Substitutions in an antibody Fv against a lipoyl-binding domain-containing protein

The target was a lipoyl-binding domain-containing protein from Lacticaseibacillus saniviri.

Target sequence: MAYFWQEEQADGTTKLGLTTEAQEELGQIKFVDLPDIGDQVTVDEPLFAVEAEKAVLDLDSPITGQVMQVHAALADQPELLNDMSQKQNWVVTVKQPK

Starting Fv, numbered sequentially along each chain: VH: EVQLQESGPSLVKPSQTLSLTCSVTGDSSTSRFSSWIRKFPGNKLEYMGYIFYSGYTSYHPSLKSRISITRDTSKNQYYLQLNSVTTEDTATYYCARNLGRYWGQGTSVTVSS VL: DIVLTQSPATLSVTPGDSVSLSCRASQSVSRYLHWYQQKSHESPRLLIKYASTLMSGIPSRFSGSGSGTDFTLSINSVETEDFGMYFCQQSYTAAITFGGGTKLEIK

Here is the predicted structure of the unmutated complex.
């Protein structure tokens, strides 16, 4: 299952957010543990953690790179990850090394 | 190559507080989901609770009145406190990372007079 | 609380045998079921996450299957280093639980 949608940004970073399939699988997101700006993420290794209605897990990154932005509002409003809008349900932007 | 090591007393008297430290070394900057798990005599495992890097904690309901998990992010250390221990808390205590991807070596704790 | 019932409690086999270990959940845990191995005097080792995803470094003779309430860990051609305890664990709820374990021992 693909947990993340990916969207290329004008500044060359890739934005990651939760797919509709992930939202349906996990249900309501209750708590998140976000990375910090500057963190290195590696494909198929944990990106961030969630406690959701239907699971507790680390969500693995689909790409390798450095975290450039974090959706900091998720710390207080994790329910934004259940929003249908990609403007709200994004998590990070990542700068890939290539 | 994340490495975890538990430390603390091996003997605690009934009614006292058990305090353990988990020290984490190695490269693990992206997910910092940490937990405490114990193994009783007879090979029974109990997931005691977990802590996010943010400080958010979730505890097993059976322990919720007695347990506290905390961390010091500057030292990369995680702590377990278990209050009012009895002989039934005698176990090997493990810290773990990433829902059990990485485990410490475990520390044996006996609760006895 | 989600109860995980593992069977059999003990499985005695000869190296080279193929075996299946069962874990049954008291309610659906979807695919959020994980398998651990613990040998004497060692820490648990994660073998399989999310029912069927083999962890890096784990021999391919290990495989997992199932979803919902019924899960199986399979070992093709058991080797002498495989003897020990096997535990399932669910993370479907924040009240994470383990099964009671299956001891895999030499006949």
């Amino acid at each position: 299952m693909a947990y993340f949608w990916q969207e290329e940004q004008a500044d060359g970073t890739t934005k990651l957010g939760l797919t509709t399939e992930a939202q349906e699988e996990l249900g309501q997101i209750k708590f998140v543990d976000l990375p910090d700006i500057g963190d290195q993420v590696t494909v198929d290794e944990p990106l961030f953690a969630v406690e959701a209605e239907k699971a507790v897990l680390d969500l693995d990154s689909p790409i390798t790179g450095q975290v450039m932005q974090v959706h900091a509002a998720l710390a207080d409003q994790p329910e934004l990850l259940n929003d249908m809008s990609q403007k709200q349900n994004w998590v990070v932007t990542v700068k890939q090394p290539k | 190559e994340v490495q975890l090591q538990e430390s603390g007393p091996s003997l605690v008297k009934p009614s006292q507080t058990l305090s353990l430290t988990c020290s984490v070394t190695g490269d693990s900057s992206t997910s910092r989901f940490s937990s405490w798990i114990r193994k009783f005599p007879g090979n029974k495992l109990e997931y005691m609770g977990y802590i996010f890097y943010s400080g958010y904690t979730s505890y097993h309901p059976s322990l919720k009145s007695r347990i506290s998990i905390t961390r010091d992010t500057s030292k990369n250390q995680y702590y377990l406190q278990l209050n009012s221990v009895t002989t039934e808390d005698t176990a090997t205590y493990y810290c773990a990372r990433n829902l059990g991807r990485y485990w410490g070596q475990g520390t044996s704790v006996t609760v006895s007079s | 609380d989600i109860v995980l019932t593992q069977s059999p409690a003990t499985l005695s086999v000869t190296p080279g045998d193929s075996v299946s270990l069962s874990c049954r959940a008291s309610q659906s845990v979807s695919r959020y079921l994980h398998w651990y191995q613990q040998k004497s005097h060692e820490s648990p080792r994660l073998l399989i996450k999310y029912a069927s995803t083999l962890m890096s470094g784990i021999p391919s003779r290990f495989s997992g299957s199932g979803s919902g309430t019924d899960f199986t860990l399979s070992i093709n051609s058991v080797e002498t280093e495989d003897f020990g305890m096997y535990f399932c664990q669910q993370s479907y709820t924040a009240a994470i639980t383990f099964g009671g374990g299956t001891k895999l021992e030499i006949k």

All structures and binding outcomes described here were computed, and none was measured in an experiment.

Step 1. VH S29Y + VL A94N changed a CDR-H1 serine with no stable target contact and a CDR-L3 alanine that only grazed target E51 and V56. Predicted binding was reduced. VH Y29 packed against target D39 and VL N94 against target E51, but VH T30 lost target V41 and P46, and VH N98 lost its hydrogen bond to target D58. The larger side chains may have displaced more than they added.

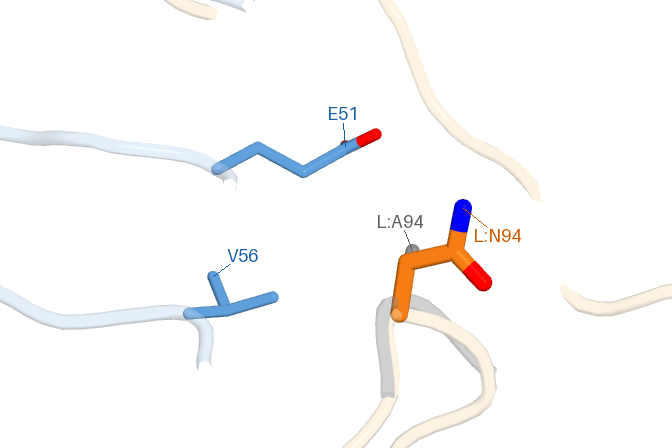
VL A94N beside target E51 and V56, with the old side chain in gray, the new one in orange and target residues in blue. These views use one predicted model apiece and draw its polar contacts as dashes; only those that persist from model to model count as bonds in the text.

Step 2. VH Y56I replaced a CDR-H2 tyrosine that packed against target F31 and E51 and hydrogen-bonded to E51. The variant was predicted to bind worse. Isoleucine retained only the contact with target F31. It has no donor to offer a carboxylate, so losing the interaction with target E51 was the likely cost.

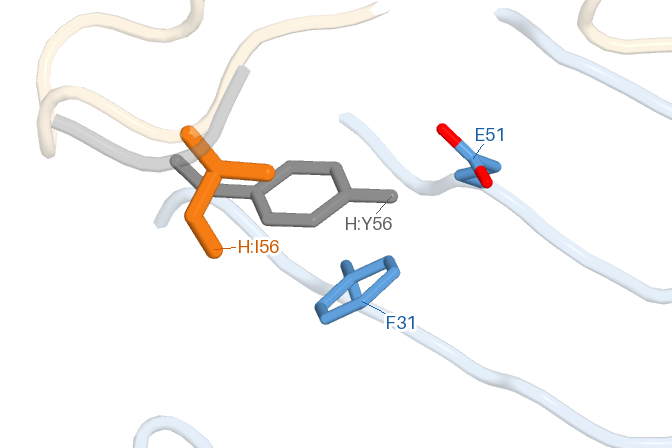
VH Y56I with target F31 and E51.

Step 3. In VH F33I + VH R101S, the original CDR-H1 phenylalanine lay against target A49 and V56, while the CDR-H3 arginine formed a salt bridge with target E45 and packed on P46. Predicted affinity decreased. VH I33 contacted target A49, L57 and D58, and VH S101 made no lasting contact. VH R32 gained interactions as VH T30 and S31 lost theirs. The missing salt bridge may have mattered, but the substitutions were not separated.

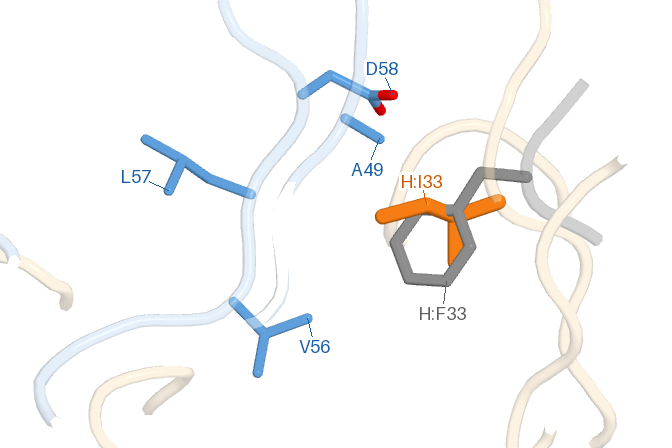
VH F33I with target A49, V56, L57 and D58.

Step 4. VH F52V altered the CDR-H2 residue that covered target F31, V32, D33, A49 and V50. Predicted binding was greatly reduced, and the complex could not be modelled with confidence. Valine was probably too short to span this largely nonpolar patch, which draws on two stretches of target strand.

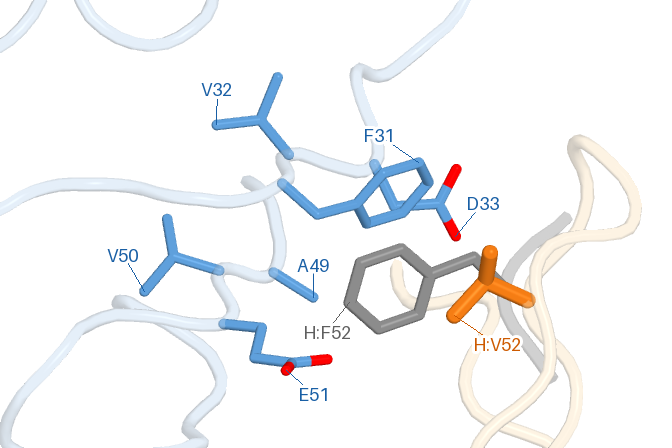
VH F52V with target F31, V32, D33, A49, V50 and E51.

Step 5. VH F52W exchanged the same phenylalanine, lying across target F31 to D33, A49 and V50, for tryptophan. Predicted affinity fell sharply. The indole kept those contacts and added packing and a hydrogen bond with target E51. However, VH Y56 lost its own bond to that glutamate, VH Y50 left target V56, and VH N98 lost its bond to target D58. The larger ring apparently crowded its neighbors, suggesting that fit mattered more than surface area.

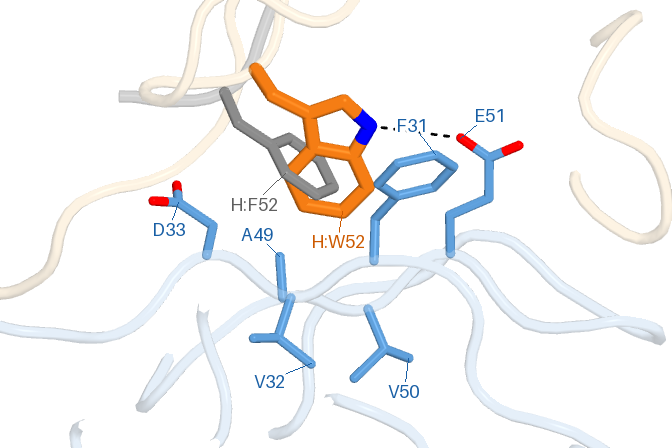
VH F52W with target F31, V32, D33, A49, V50 and E51.

Step 6. VH Y56M + VL Y92D replaced two tyrosines. The first engaged target F31 and E51; the second, in CDR-L3, packed on target K54 and shared a backbone hydrogen bond with A55. The pair was predicted to bind far worse, and no reliable binding geometry emerged. Methionine could not replace the hydroxyl's bond to target E51, and aspartate brought negative charge toward an acidic surface. Either could have contributed.

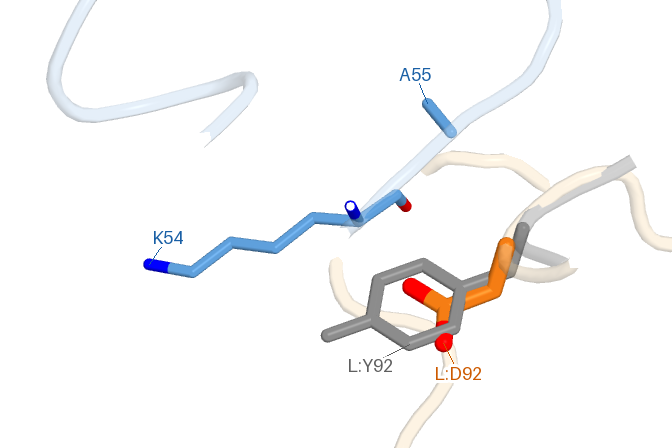
VL Y92D with target K54 and A55.

Step 7. VH Y50R changed a CDR-H2 tyrosine that hydrogen-bonded to target E51 and rested on V56. Predicted binding was much reduced, and the Fv's placement became uncertain. Although arginine can pair with glutamate, it may have been a poor substitute for a rigid ring that served both the acid and the nonpolar valine.

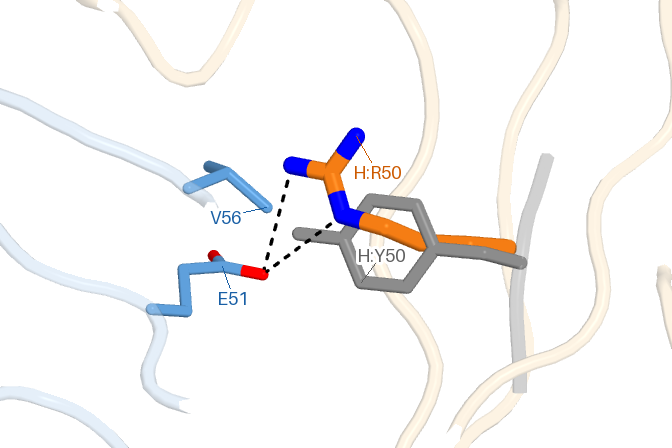
VH Y50R with target E51 and V56.

Step 8. VH F52N + VL Y32R changed the phenylalanine over the patch around target V32 and A49, along with a CDR-L1 tyrosine that hydrogen-bonded to target Y3 and E25 and packed on E25 and A55. Predicted affinity decreased steeply, leaving no trustworthy model of the complex. Given steps 4 and 5, the small polar residue at VH 52 could have been enough, so little could be concluded about the arginine.

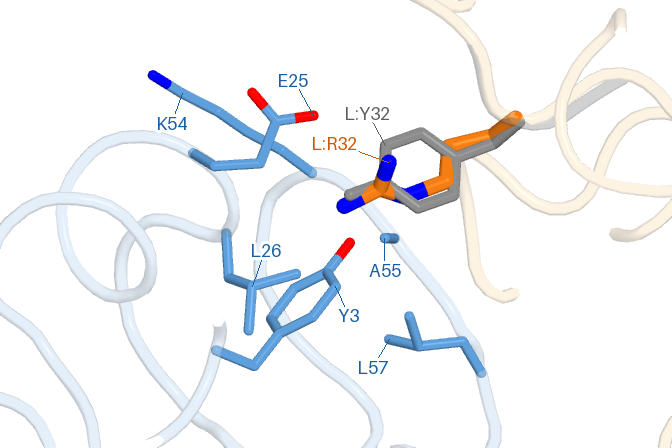
VL Y32R, overlaid on the parent's pose, with target Y3, E25, L26, K54, A55 and L57.

Step 9. VH F33I + VH S54N replaced the phenylalanine on target A49 and V56 and a CDR-H2 serine whose backbone hydrogen-bonded to target D33. This combination was predicted to bind worse. VH N54 kept that bond and added one to the backbone of target V32, while VH I33 touched only target A49. Thinner packing may have outweighed the new bond in this setting.

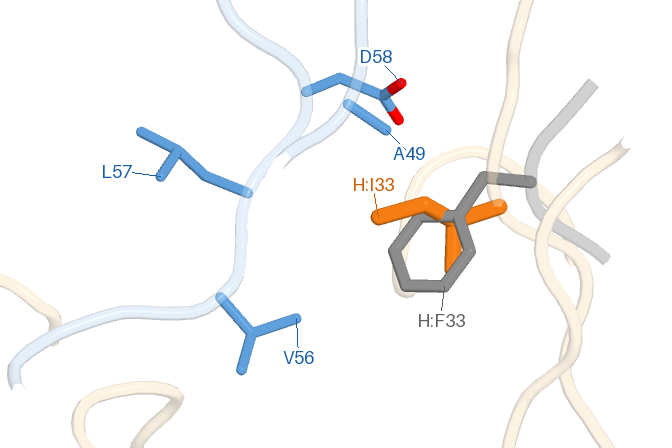
VH F33I with target A49, V56, L57 and D58.

Step 10. VH S54H + VH S58H changed two CDR-H2 serines, one bonded through its backbone to target D33 and the other only brushing target E51. Predicted binding was essentially unchanged. VH H54 added hydrogen bonds to target D33, D36 and the L34 backbone, VH H58 remained peripheral, and VL Y32 lost its bond to target Y3. The added bonds may have done little more than replace bonds to water.

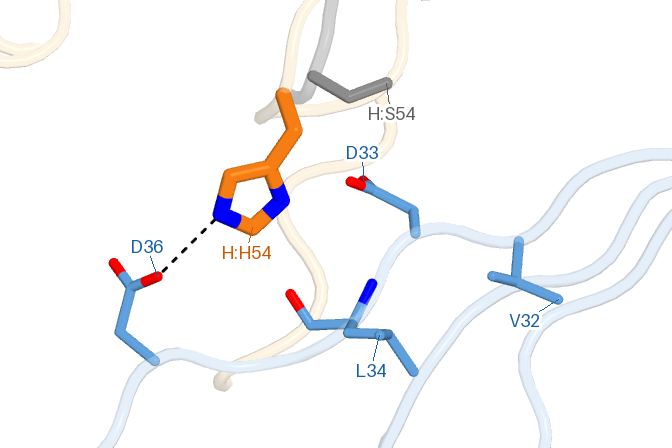
VH S54H with target V32, D33, L34 and D36.

Step 11. VH Y53K replaced a CDR-H2 tyrosine whose only steady contact was a backbone hydrogen bond to target D33. Predicted binding was improved, and the variant became the parent sequence. Lysine preserved the bond and formed a salt bridge with target D36. VH R32 also settled against target D33, P35 and A49, although VH F52 lost target V50 and VH N98 its bond to target D58. A positive charge probably suited the cluster of target D33, D36 and D39.

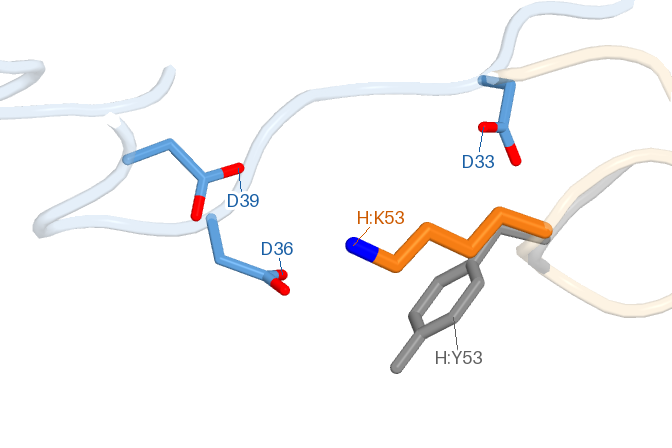
VH Y53K with target D33, D36 and D39.

Step 12. VH S54A + VH Y56F removed two hydroxyls. In this parent, the serine hydrogen-bonded to target D33 through both backbone and side chain, and the tyrosine bonded to target E51. Predicted affinity decreased. The backbone bond and the ring's packing on target F31 and E51 survived, but both side-chain bonds disappeared, as did the salt bridge from VH R32 to target D39. One or both donors probably mattered.

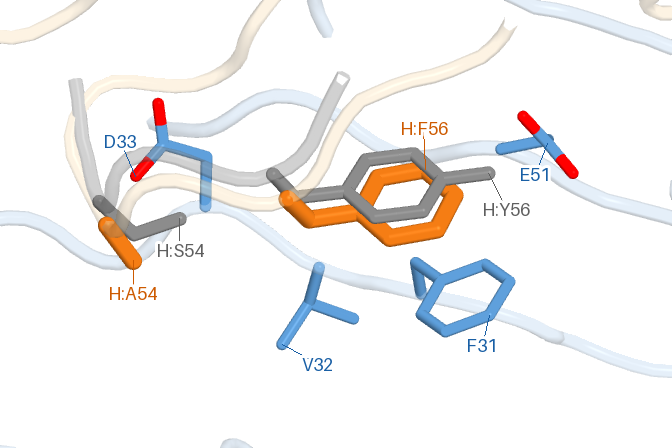
VH Y56F + VH S54A with target F31, V32, D33 and E51.

Step 13. VH S54N + VH Y56H revisited the serine bonded to target D33 and the tyrosine engaging target F31 and E51. The variant was predicted to bind better and became the new parent sequence. VH N54 kept the backbone bond to target D33, packed against it and hydrogen-bonded to the target V32 backbone. VH H56 reproduced the tyrosine's packing and its bond to target E51. Keeping donors at both sites plausibly helped, though neither substitution was tried alone.

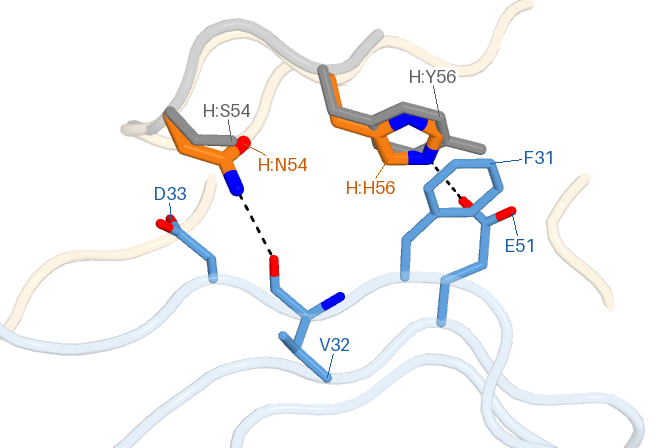
VH Y56H + VH S54N with target F31, V32, D33 and E51.

Step 14. VH R32Q + VL R31I replaced two CDR1 arginines. The VH residue packed on target D33, P35, F48 and A49, and the VL residue hydrogen-bonded to target Y3 and formed a salt bridge with E25. Predicted binding was reduced. Both replacements made only marginal contact, despite gains at VH T30 and S31. Removing long, positive side chains from an acidic interface was the likely cause.

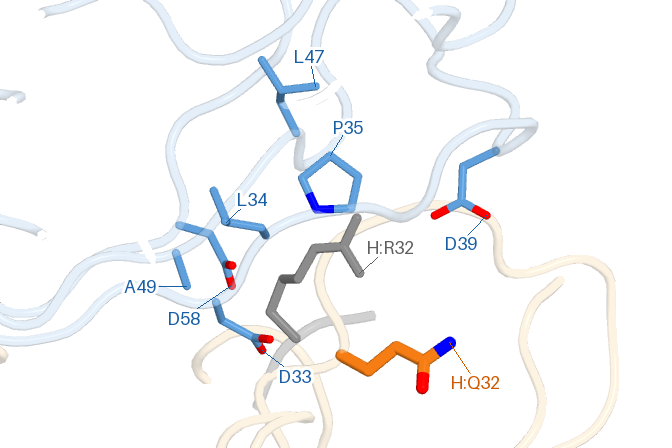
VH R32Q with target D33, L34, P35, D39, L47, A49 and D58.

Step 15. VL Y92R changed the tyrosine that lay on target K54 and shared a backbone hydrogen bond with A55. Predicted affinity stayed about level, and the parent sequence was kept. Arginine still packed on target K54, but bonded to the backbone of target E53 and K54 instead of A55. With gains and losses around VH as well, this looked like an even exchange.

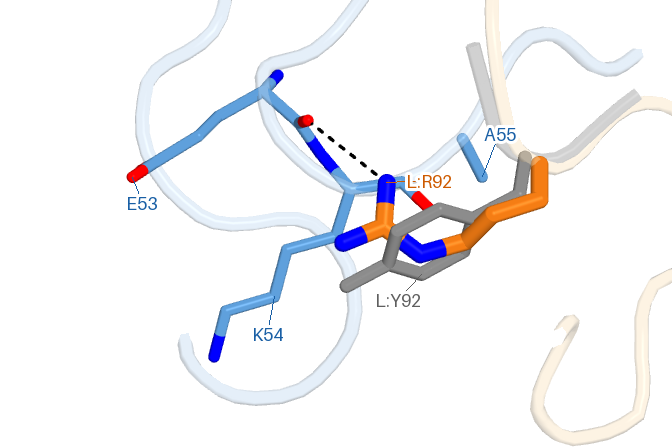
VL Y92R with target E53, K54 and A55.

Step 16. VH F33I + VL Y32H replaced a phenylalanine that by now contacted target A49, V56, L57 and D58, and the tyrosine engaging target Y3, E25 and A55. Predicted affinity increased, making this the parent sequence. VH I33 kept all but target V56, and VL H32 all but target Y3. VH F52 gained packing on target V50 and E51, while VL S91 lost a hydrogen bond to the target V56 backbone. The smaller residues may have let VH F52 seat more closely. Since VH F33I had also appeared in the weaker predictions of steps 3 and 9, any benefit could have depended on context or come from VL H32.

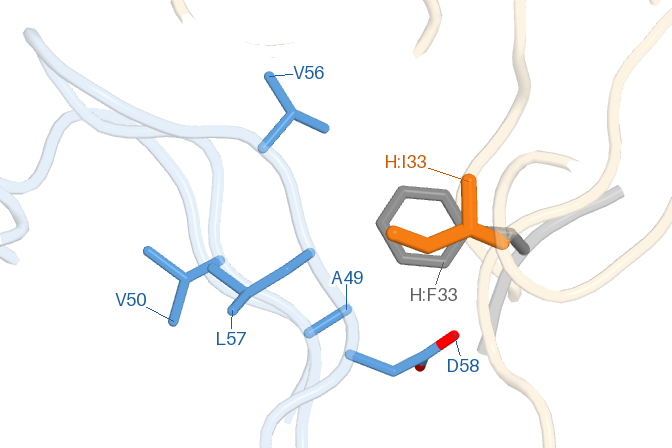
VH F33I with target A49, V50, V56, L57 and D58.

Step 17. VH F52I changed the phenylalanine that now spanned target F31 to D33 and A49 to E51. The variant was predicted to bind much worse. Isoleucine only skimmed target F31 and V32, and VH R32 lost its hold on target D33 and P35. New salt bridges from VH K53 to target D36 and VH R101 to target D60 did not compensate. Hydrophobicity without the phenyl ring's shape was apparently insufficient.

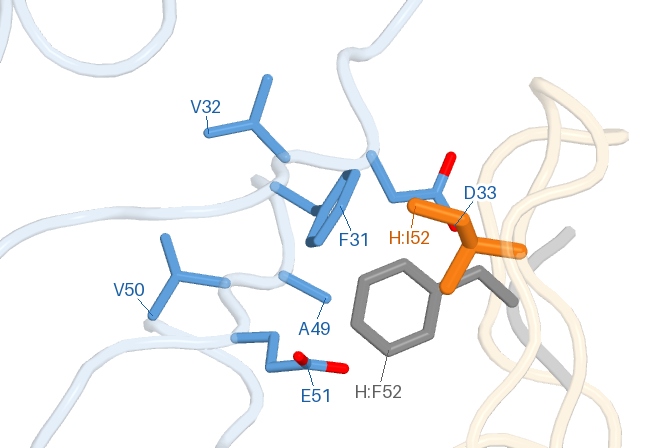
VH F52I with target F31, V32, D33, A49, V50 and E51.

The best design came from step 16 and carried VH F33I + VH Y53K + VH S54N + VH Y56H + VL Y32H. Its interface was modelled with confidence, and it was predicted to bind far better than the starting Fv.

Final sequence: VH: EVQLQESGPSLVKPSQTLSLTCSVTGDSSTSRISSWIRKFPGNKLEYMGYIFKNGHTSYHPSLKSRISITRDTSKNQYYLQLNSVTTEDTATYYCARNLGRYWGQGTSVTVSS VL: DIVLTQSPATLSVTPGDSVSLSCRASQSVSRHLHWYQQKSHESPRLLIKYASTLMSGIPSRFSGSGSGTDFTLSINSVETEDFGMYFCQQSYTAAITFGGGTKLEIK

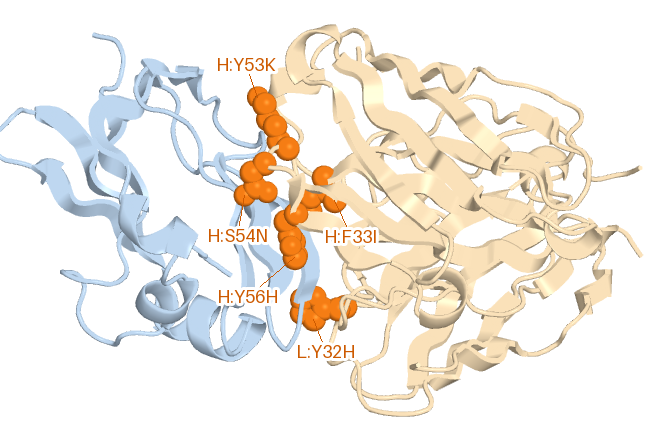
The whole final complex, with the target in pale blue, the Fv in pale orange and side chains that differ from the start as orange spheres.

The predictions favored an aromatic core fitted to target strand residues F31 to D33 and A49 to E51. Phenylalanine at VH 52 was the clearest requirement, since larger, branched and polar replacements all appeared in much weaker predictions. Beside it, they favored tyrosine at VH 50 and a ring able to donate a hydrogen bond to target E51 at VH 56.

Around the core, the predictions favored positive or hydrogen-bonding side chains facing the target's acids: arginine at VH 32, lysine at VH 53 and asparagine at VH 54 near target D33, and histidine at VL 32 on target E25. The salt bridge from VH K53 to target D36 was absent from the final model, so its value may have been more broadly electrostatic. Isoleucine at VH 33 supplied packing on target A49 and L57, though it succeeded in only one combination. VL 92 accepted tyrosine or arginine against target K54.

The changes to avoid, on these predictions, were reshaping VH 52, putting arginine at VH 50, removing the donor at VH 56 and, less certainly, stripping out interface arginines or placing an acid at VL 92. Added contacts were a poor guide to predicted affinity when neighboring residues lost theirs.